The target is a YpoC-like domain-containing protein.

Target sequence: MKEELIVLEASIDEAIKNRKMKQKENQQKIDRYYQLLIDILNEINEIDSTDRQLDYDKKPLNFNDRIEYFESHKYQYMGYEQIKTMMKEVLKLKAVHDLKKKK

Starting minibinder sequence: MDEKVRKEAEEFLKIFKGIKYKDQEEKVSVFFMLANKVPKKLNKEQQEEVLKIFEKLYEKYILGL

Predicted structure:
């Protein structure tokens, strides 16, 4: 999972830098990145689903506004930068979740 | 620069810089919360212009560039 995120981020960063975000292949990378975020959120909240929930007990700060911002700017630099900041927060929440689960 | 865009960007920055943040996560979350609300007041052309302004503000105040 962490290795996949590193590869995805590098690929998306390059596509944005080279102005290739109109290509479907690159848009699909953003969609996959979003799905990884949702998968982790569902995991740390003990939800067996691939769908985003309306609310989460464990979530990034201002999650609903930030998801709305992402959806409004989805395949643009600022939309990607925003969701990338949420991924960092979600990974911290996962680390805490994984530690508690092992104890 | 469109006058309404300038006014919205100035108001955004005034509010954003006036808050004392606990950490970087809070600062980032508030940046995007406020940024999400501004385009709703603007037409399509104004939204594109303000997005470029927020790009620069993000780089300056969040990334420190």
């Amino acid at each position: 999972m962490k290795e996949e995120l590193i590869v995805l981020e590098a690929s998306i960063d390059e596509a944005i830098k080279n102005r290739k975000m109109k290509q479907k292949e690159n848009q699909q990378k953003i969609d996959r990145y979003y799905q990884l975020l949702i998968d982790i959120l569902n995991e740390i909240n003990e939800i067996d689903s691939t769908d985003r929930q309306l609310d989460y007990d464990k979530k990034p700060l201002n999650f609903n506004d930030r998801i709305e911002y992402f959806e409004s700017h989805k395949y643009q630099y600022m939309g990607y930068e925003q969701i990338k900041t949420m991924m960092k927060e979600v990974l911290k929440l996962k680390a805490v979740h994984d530690l508690k689960k092992k104890k | 620069m469109d006058e309404k865009v300038r006014k919205e960007a100035e108001e955004f920055l005034k509010i954003f810089k006036g808050i004392k943040y606990k950490d970087q996560e809070e600062k980032v979350s508030v940046f995007f919360m406020l940024a999400n609300k501004v385009p709703k007041k603007l037409n399509k052309e104004q939204q594109e212009e303000v997005l470029k302004i927020f790009e620069k503000l993000y780089e300056k105040y969040i990334l420190g560039l």

None of these binders has been made or tested, so every structure and outcome is a prediction.

## Variant 1: positions 36 and 58

Changing the binder's asparagine 36 to tyrosine and tyrosine 58 to phenylalanine is predicted to reduce affinity sharply relative to the starting design, our first baseline. Asn36, on helix 2, rests against the target's Glu68 and Tyr69, hydrogen bonding to Glu68 and to the Tyr69 backbone. Tyr58, on helix 3, lies against the target's Met78 and hydrogen bonds to its Glu81. The edits remove an amide and a hydroxyl that make these bonds, so either could be responsible. The variant has no reliable bound structure and is discarded.

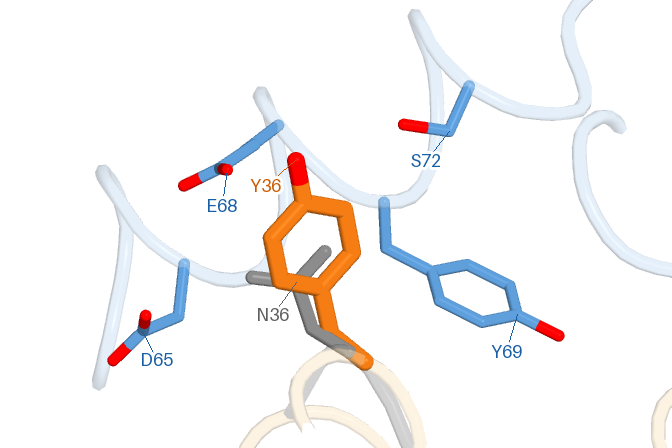
Asparagine 36 to tyrosine, overlaid on the baseline pose, with the old side chain gray, the new one orange, and target residues Asp65, Glu68, Tyr69 and Ser72 blue. Dashes in these pictures mark polar contacts in a single prediction; the description keeps to bonds found in a majority of the models.

## Variant 2: position 29

Between the baseline and the serine 29 to alanine variant, the better predicted binder is the baseline, by far. Ser29, on helix 2, nestles among the target's Leu61, Asn62 and Arg66, and hydrogen bonds to Asn62 through both side chain and backbone. Alanine lacks the hydroxyl, and the variant cannot be placed on the target with confidence. This suggests that the small polar group helps hold the helix in position.

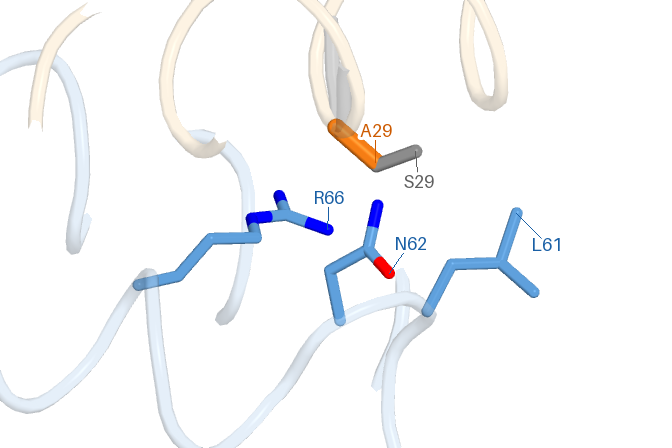
Serine 29 to alanine, overlaid on the baseline pose beside the target's Leu61, Asn62 and Arg66.

## Variant 3: position 30

With the edit of valine 30 to threonine, predicted affinity falls steeply. Val30, on helix 2, only grazes the target's Asn62. Threonine has nearly the same shape, with a hydroxyl in place of a methyl group, yet no dependable pose emerges. So slight a contact does not explain so large a loss.

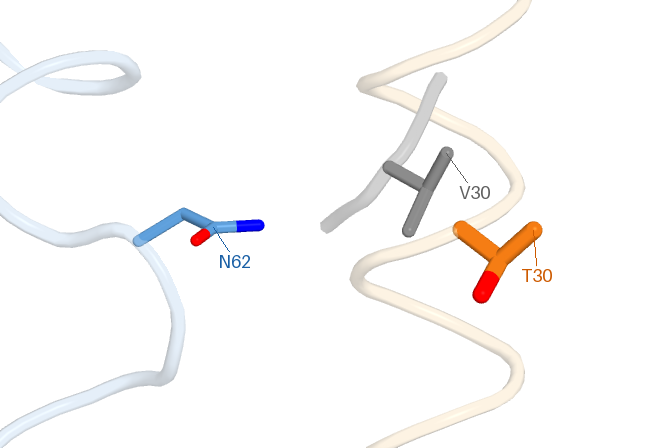
Valine 30 to threonine, near the target's Asn62.

## Variant 4: positions 29 and 33

The variant combining serine 29 to glutamine with methionine 33 to threonine looks like a long step backward in the prediction. Its placement is uncertain, so we reason from the baseline. Glutamine may be too long to reproduce serine's bonds to the target's Asn62. One turn along the helix, threonine may be too short to cover the target's Asn62 and Asp65 as Met33 does. The two effects cannot be separated, and neither edit is kept.

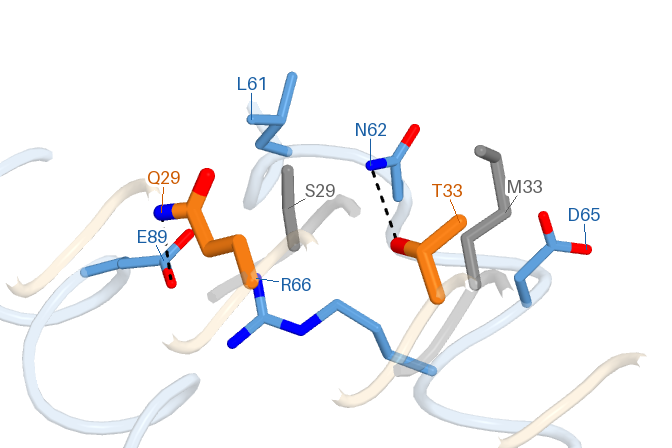
Serine 29 to glutamine and methionine 33 to threonine, with the target's Leu61, Asn62, Asp65, Arg66 and Glu89.

## Variant 5: position 65

According to the prediction, changing leucine 65 to arginine makes the binder better at holding the target. Leu65, in the loop that ends the binder, has no lasting contact with the target, whereas Arg65 brushes the target's Tyr77. That touch is a thin explanation, and a charged, water-loving side chain may simply suit the chain end better than a hydrophobic one. This variant becomes the baseline.

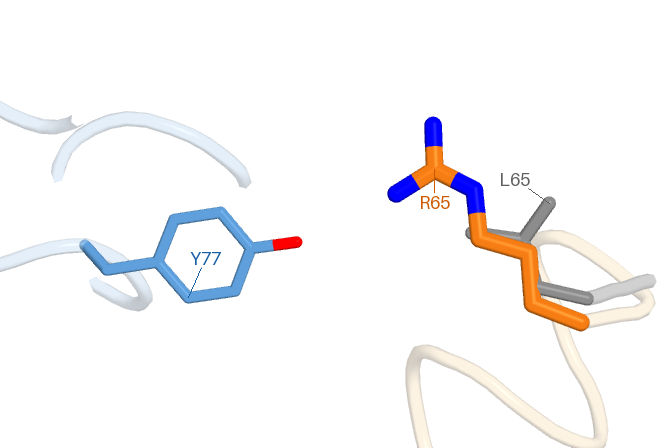
Leucine 65 to arginine, near the target's Tyr77.

## Variant 6: position 35

Changing alanine 35 to isoleucine is expected to be highly detrimental to binding. Both side chains meet the target's Tyr69 from helix 2, but their neighbors respond to the edit. Although the binder's Phe32 gains contact with the target's Glu81, Ser29 loses its backbone hydrogen bond to the target's Asn62, and Met33 parts from that same residue. Asn36 also gives up a hydrogen bond that it makes to the target's Asp65 in this baseline. The bulky, branched side chain probably shifts the helix, and Ala35 stays.

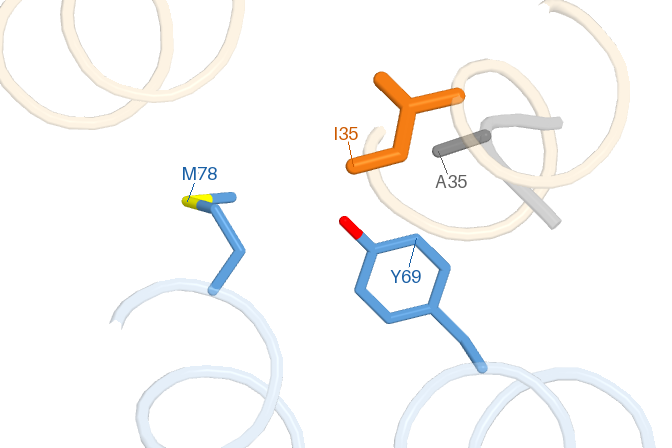
Alanine 35 to isoleucine, with the target's Tyr69 and Met78.

## Variant 7: positions 26 and 59

Incorporating glutamate 26 to isoleucine and glutamate 59 to tyrosine is predicted to lower affinity greatly. Glu26, on helix 2, lightly touches the target's Leu61, while Glu59, on helix 3, hydrogen bonds to the target's Tyr77. Losing that bond is a plausible cause, but with two edits and no trustworthy pose, the blame cannot be assigned. Both glutamates remain.

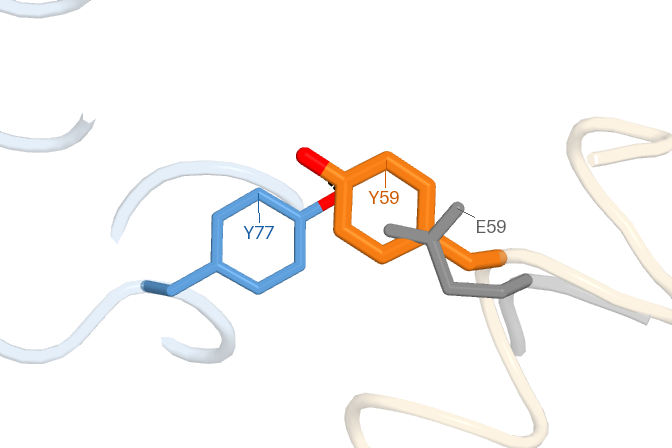
Glutamate 59 to tyrosine, beside the target's Tyr77.

## Variant 8: positions 7 and 29

Of the baseline and a variant carrying lysine 7 to arginine and serine 29 to alanine, the baseline is predicted to bind much better. Position 7, on helix 1, makes no persistent target contact with either side chain. Ala29 still sits against the target's Leu61, Asn62 and Arg66, but the hydrogen bonds to Asn62 are gone. The binder's Met33 also leaves that asparagine, and Asn36 loses its bonds to the target's Asp65 and Tyr69 backbone. Together with variant 2, this suggests that packing alone is insufficient at position 29.

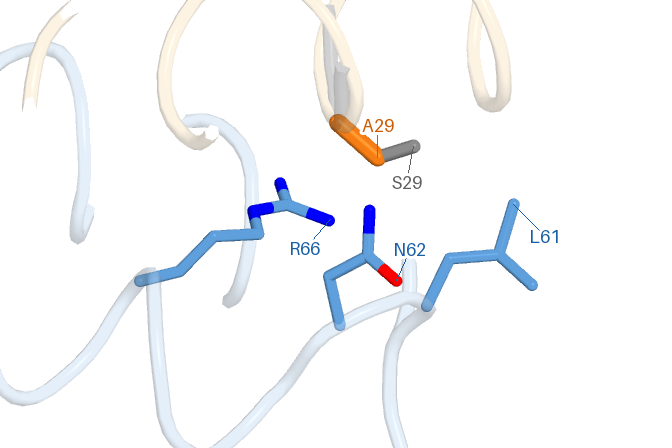
Serine 29 to alanine, among the target's Leu61, Asn62 and Arg66.

## Variant 9: positions 51 and 65

With leucine 51 to valine and arginine 65 to leucine, computed affinity decreases markedly. Leu51, on helix 3, spans the target's His73 and Met78, while the shorter valine reaches only His73. The second edit undoes the gain of variant 5 and removes the light touch on the target's Tyr77. Both may contribute, and the baseline stands.

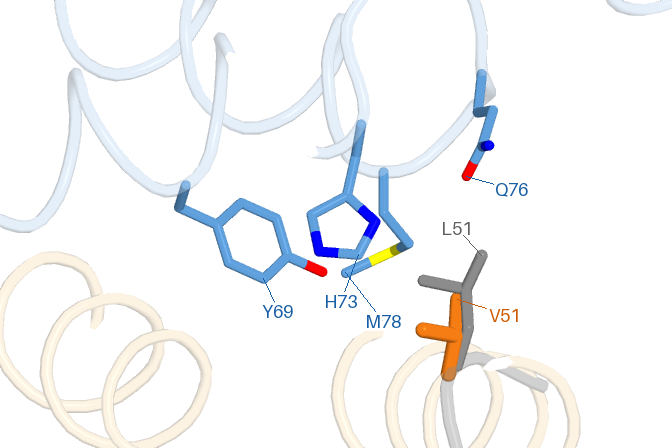
Leucine 51 to valine, with the target's Tyr69, His73, Gln76 and Met78.

## Variant 10: position 51

The leucine 51 to tyrosine variant looks, as modelled, like a major setback. Tyr51 keeps contact with the target's His73 but not its Met78, and the binder's Phe31 loses Met78 as well. A larger side chain therefore need not cover more of the target. The rigid ring probably fits poorly where leucine helps enclose the methionine, and Leu51 is retained.

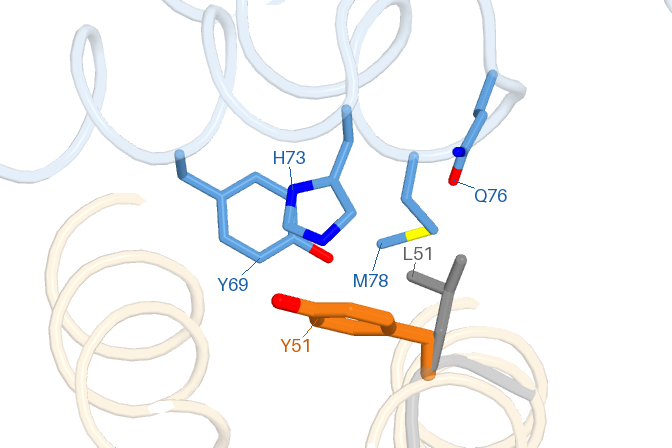
Leucine 51 to tyrosine, with the target's Tyr69, His73, Gln76 and Met78.

## Variant 11: position 65

By the prediction, changing arginine 65 to lysine leaves the binder about as good at holding the target. Lysine loses the faint contact with the target's Tyr77 at no evident cost. The benefit at this position thus seems to come from something the two residues share, such as positive charge or polarity. The baseline keeps Arg65.

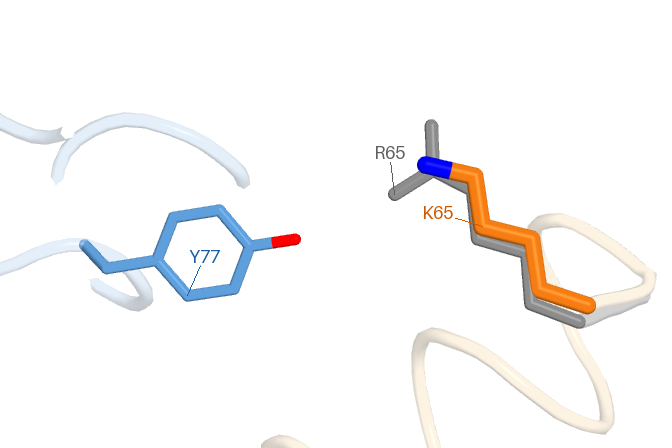
Arginine 65 to lysine, near the target's Tyr77.

## Variant 12: position 36

Relative to the baseline, asparagine 36 to phenylalanine is predicted to be very harmful to binding. The ring still lies against the target's Glu68 and Tyr69, but cannot replace the amide's hydrogen bonds to Asp65, Glu68 and the Tyr69 backbone. Nearby, the binder's Ser29 loses its backbone bond to the target's Asn62, and Met33 separates from the target's Asn62 and Asp65. This acidic patch appears to favor a compact hydrogen bond donor, a reading that also fits variant 1.

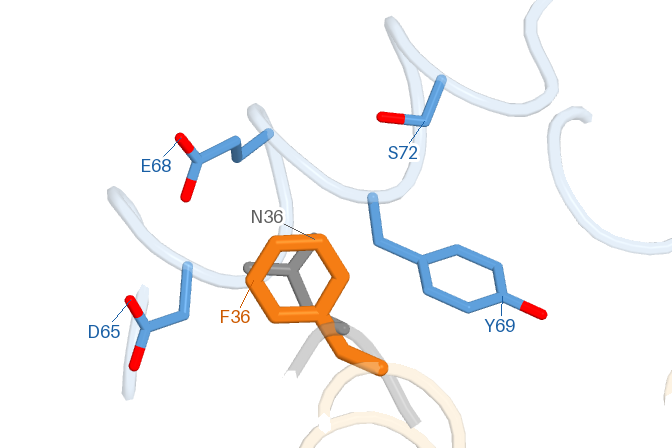
Asparagine 36 to phenylalanine, with the target's Asp65, Glu68, Tyr69 and Ser72.

## Variant 13: position 51

Incorporating leucine 51 to alanine is expected to weaken binding severely. Alanine's methyl group scarcely reaches the target's His73 and misses its Met78. Valine, tyrosine and alanine differ widely in size, yet all lose the methionine contact. Leucine probably has the length and shape needed to bridge both target residues, and it stays.

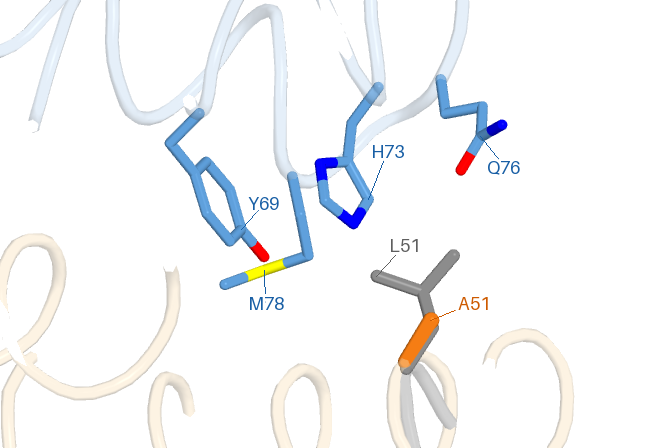
Leucine 51 to alanine, with the target's Tyr69, His73, Gln76 and Met78.

## Variant 14: positions 17 and 30

Between the baseline and a variant with lysine 17 to leucine and valine 30 to threonine, the better predicted binder is the variant. The contacts do not show why. Position 17, on helix 1, has no stable target contact before or after, and Thr30 skims the target's Asn62 just as valine does. Recall that the threonine edit alone fares very badly in variant 3. Leu17 may compensate, or the presence of Arg65 may matter, but neither idea is tested separately. Both edits enter the baseline.

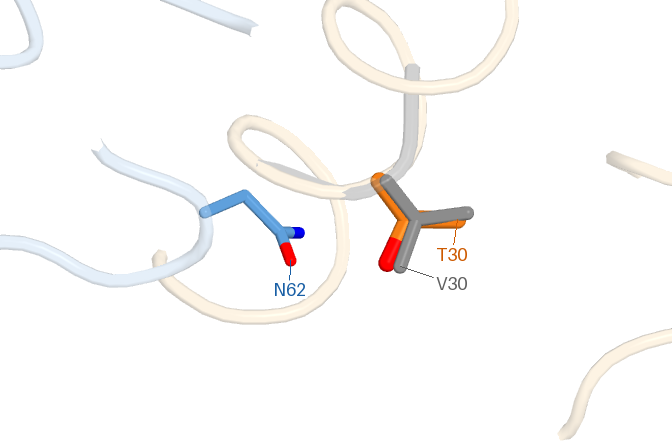
Valine 30 to threonine, beside the target's Asn62.

## Variant 15: position 53

With isoleucine 53 to valine, predicted affinity is essentially maintained. Neither residue engages the target from this position on helix 3. The edit trims one carbon while preserving a branched, hydrophobic side chain, which the binder seems to tolerate. With nothing gained, Ile53 remains.

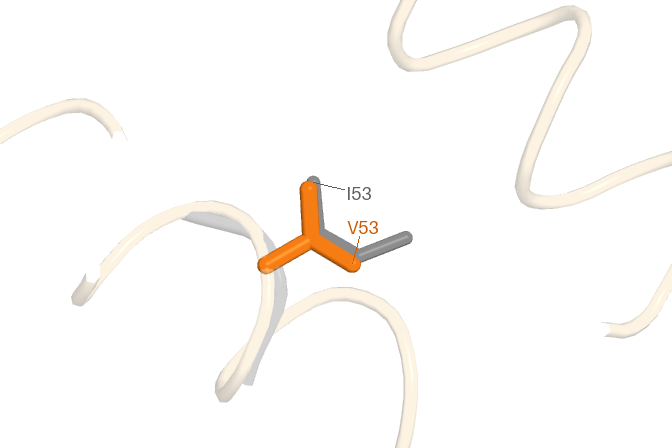
Isoleucine 53 to valine, with no target residue near enough to be drawn.

## Variant 16: position 35

On the present baseline, alanine 35 to isoleucine looks like a large step backward in predicted binding. Ile35 still meets the target's Tyr69, and the binder's Phe32 and Tyr58 gain contacts with the target's Glu81 and Tyr77, respectively. However, Ser29 again loses its backbone bond to the target's Asn62, and Asn36 loses its packing against the target's Glu68 and its bond to the Tyr69 backbone. Similar disruption in two backgrounds suggests that a small residue here lets helix 2 seat closely. Ala35 is kept.

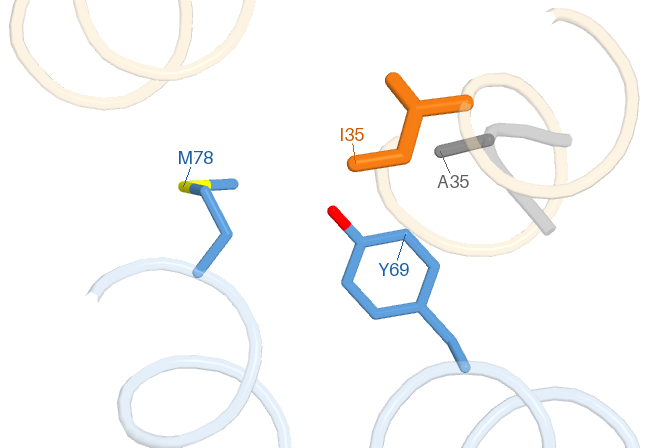
Alanine 35 to isoleucine, beside the target's Tyr69 and Met78.

## Variant 17: position 54

According to the prediction, phenylalanine 54 to tryptophan makes the binder far worse at holding the target. Phe54, on helix 3, makes only glancing contact with the target's Met78. Tryptophan adds an equally faint touch on the target's Tyr69, while the salt bridge between the binder's Lys40 and the target's Glu68 disappears. The larger ring may disturb how the binder's helices sit together, and it is not adopted.

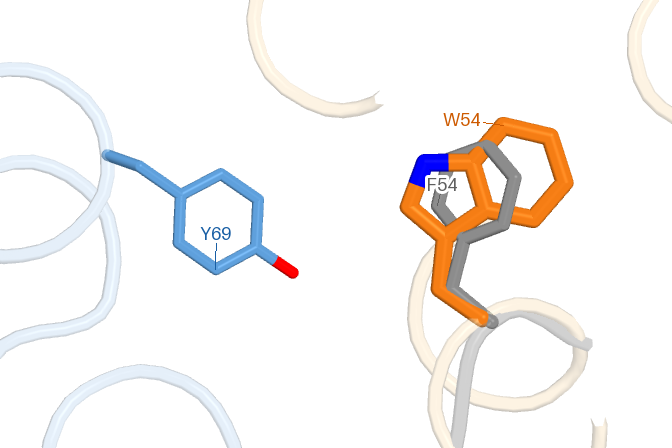
Phenylalanine 54 to tryptophan, near the target's Tyr69.

## Variant 18: position 39

Changing proline 39 to serine is expected to benefit binding. Pro39, on helix 2, has no sustained target contact, whereas Ser39 lightly meets the target's Tyr69 and His73. The binder's Phe32 also gains packing against the target's Glu81, and Lys40 against the target's Glu68. Proline restricts the backbone and lacks the amide hydrogen used in helical hydrogen bonds, so replacing it may let the helix settle more comfortably. Ser39 joins the baseline.

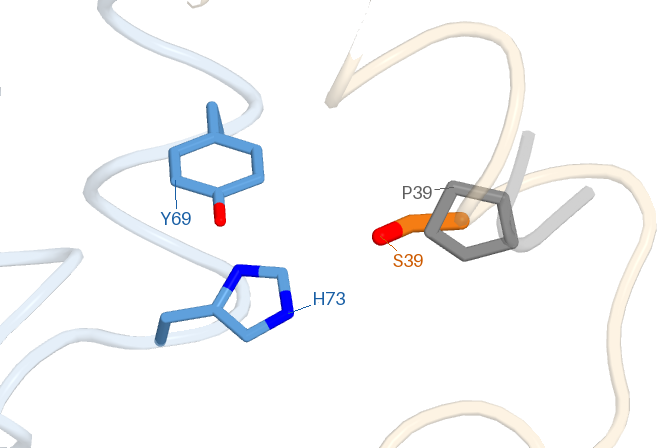
Proline 39 to serine, with the target's Tyr69 and His73.

## Variant 19: positions 32 and 48

Incorporating phenylalanine 32 to alanine and glutamate 48 to proline is predicted to reduce affinity drastically. Phe32, on helix 2, fits among the target's Tyr69, Met78, Glu81 and Gln82, a space that alanine is unlikely to fill. Glu48 hydrogen bonds to the target's Gln76, and proline removes that carboxylate and may distort helix 3. No convincing pose results, and either edit could be the cause. Neither is kept.

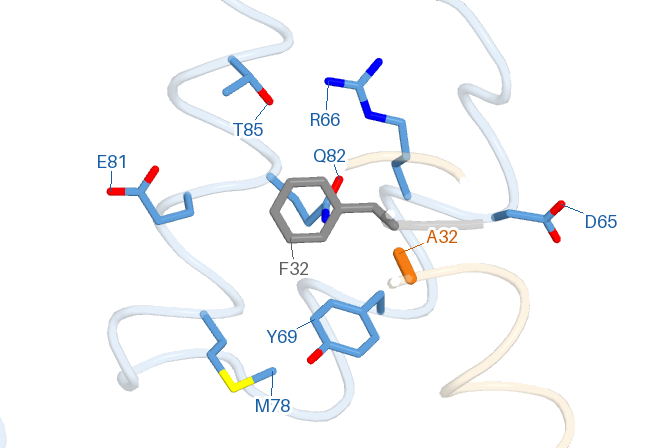
Phenylalanine 32 to alanine, among target residues including Tyr69, Met78, Glu81 and Gln82.

## The resulting design and what the target favors

The best design is variant 18, which is predicted to bind far better than the start. It carries lysine 17 to leucine, valine 30 to threonine, proline 39 to serine and leucine 65 to arginine.

Final sequence: MDEKVRKEAEEFLKIFLGIKYKDQEEKVSTFFMLANKVSKKLNKEQQEEVLKIFEKLYEKYILGR

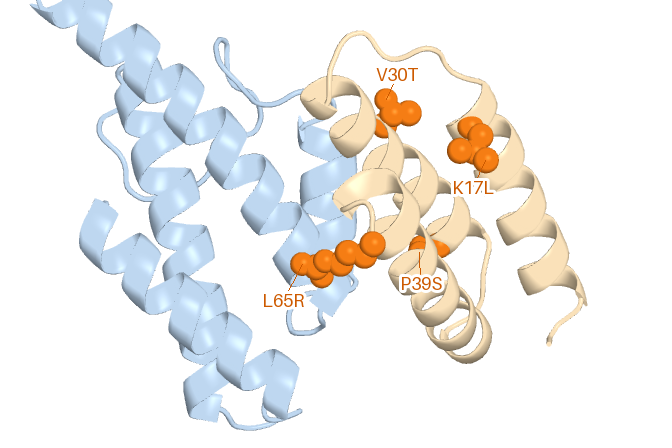
The final complex, with the target pale blue, the binder pale orange, and side chains that differ from the start shown as orange spheres.

The predictions favor a binder that surrounds the target's Met78 with well-fitted hydrophobic and aromatic side chains, here Phe31, Phe32, Leu51 and Tyr58. The evidence is clearest at position 51, where leucine outperforms both a smaller and a larger residue. Along helix 2, they favor compact hydrogen bonding side chains: Ser29 for the target's Asn62, and Asn36 for its Asp65, Glu68 and Tyr69 backbone. A small Ala35 against the target's Tyr69 appears to allow those bonds to form.

Around this center, the binder's Glu25 and Lys40 form salt bridges with the target's Lys92 and Glu68, and its Glu48, Tyr58 and Glu59 hydrogen bond to the target's Gln76, Glu81 and Tyr77, respectively. These pairings seem worth preserving, although no single edit tests them directly.

The predictions disfavor extra bulk at positions 35 and 54, an aromatic ring at 36, and loss of the hydroxyl at 29. They favor leaving the central contacts intact and refining positions that touch the target little or not at all, with serine in place of proline at 39, a positively charged residue at 65, and Leu17 and Thr30 taken as a pair.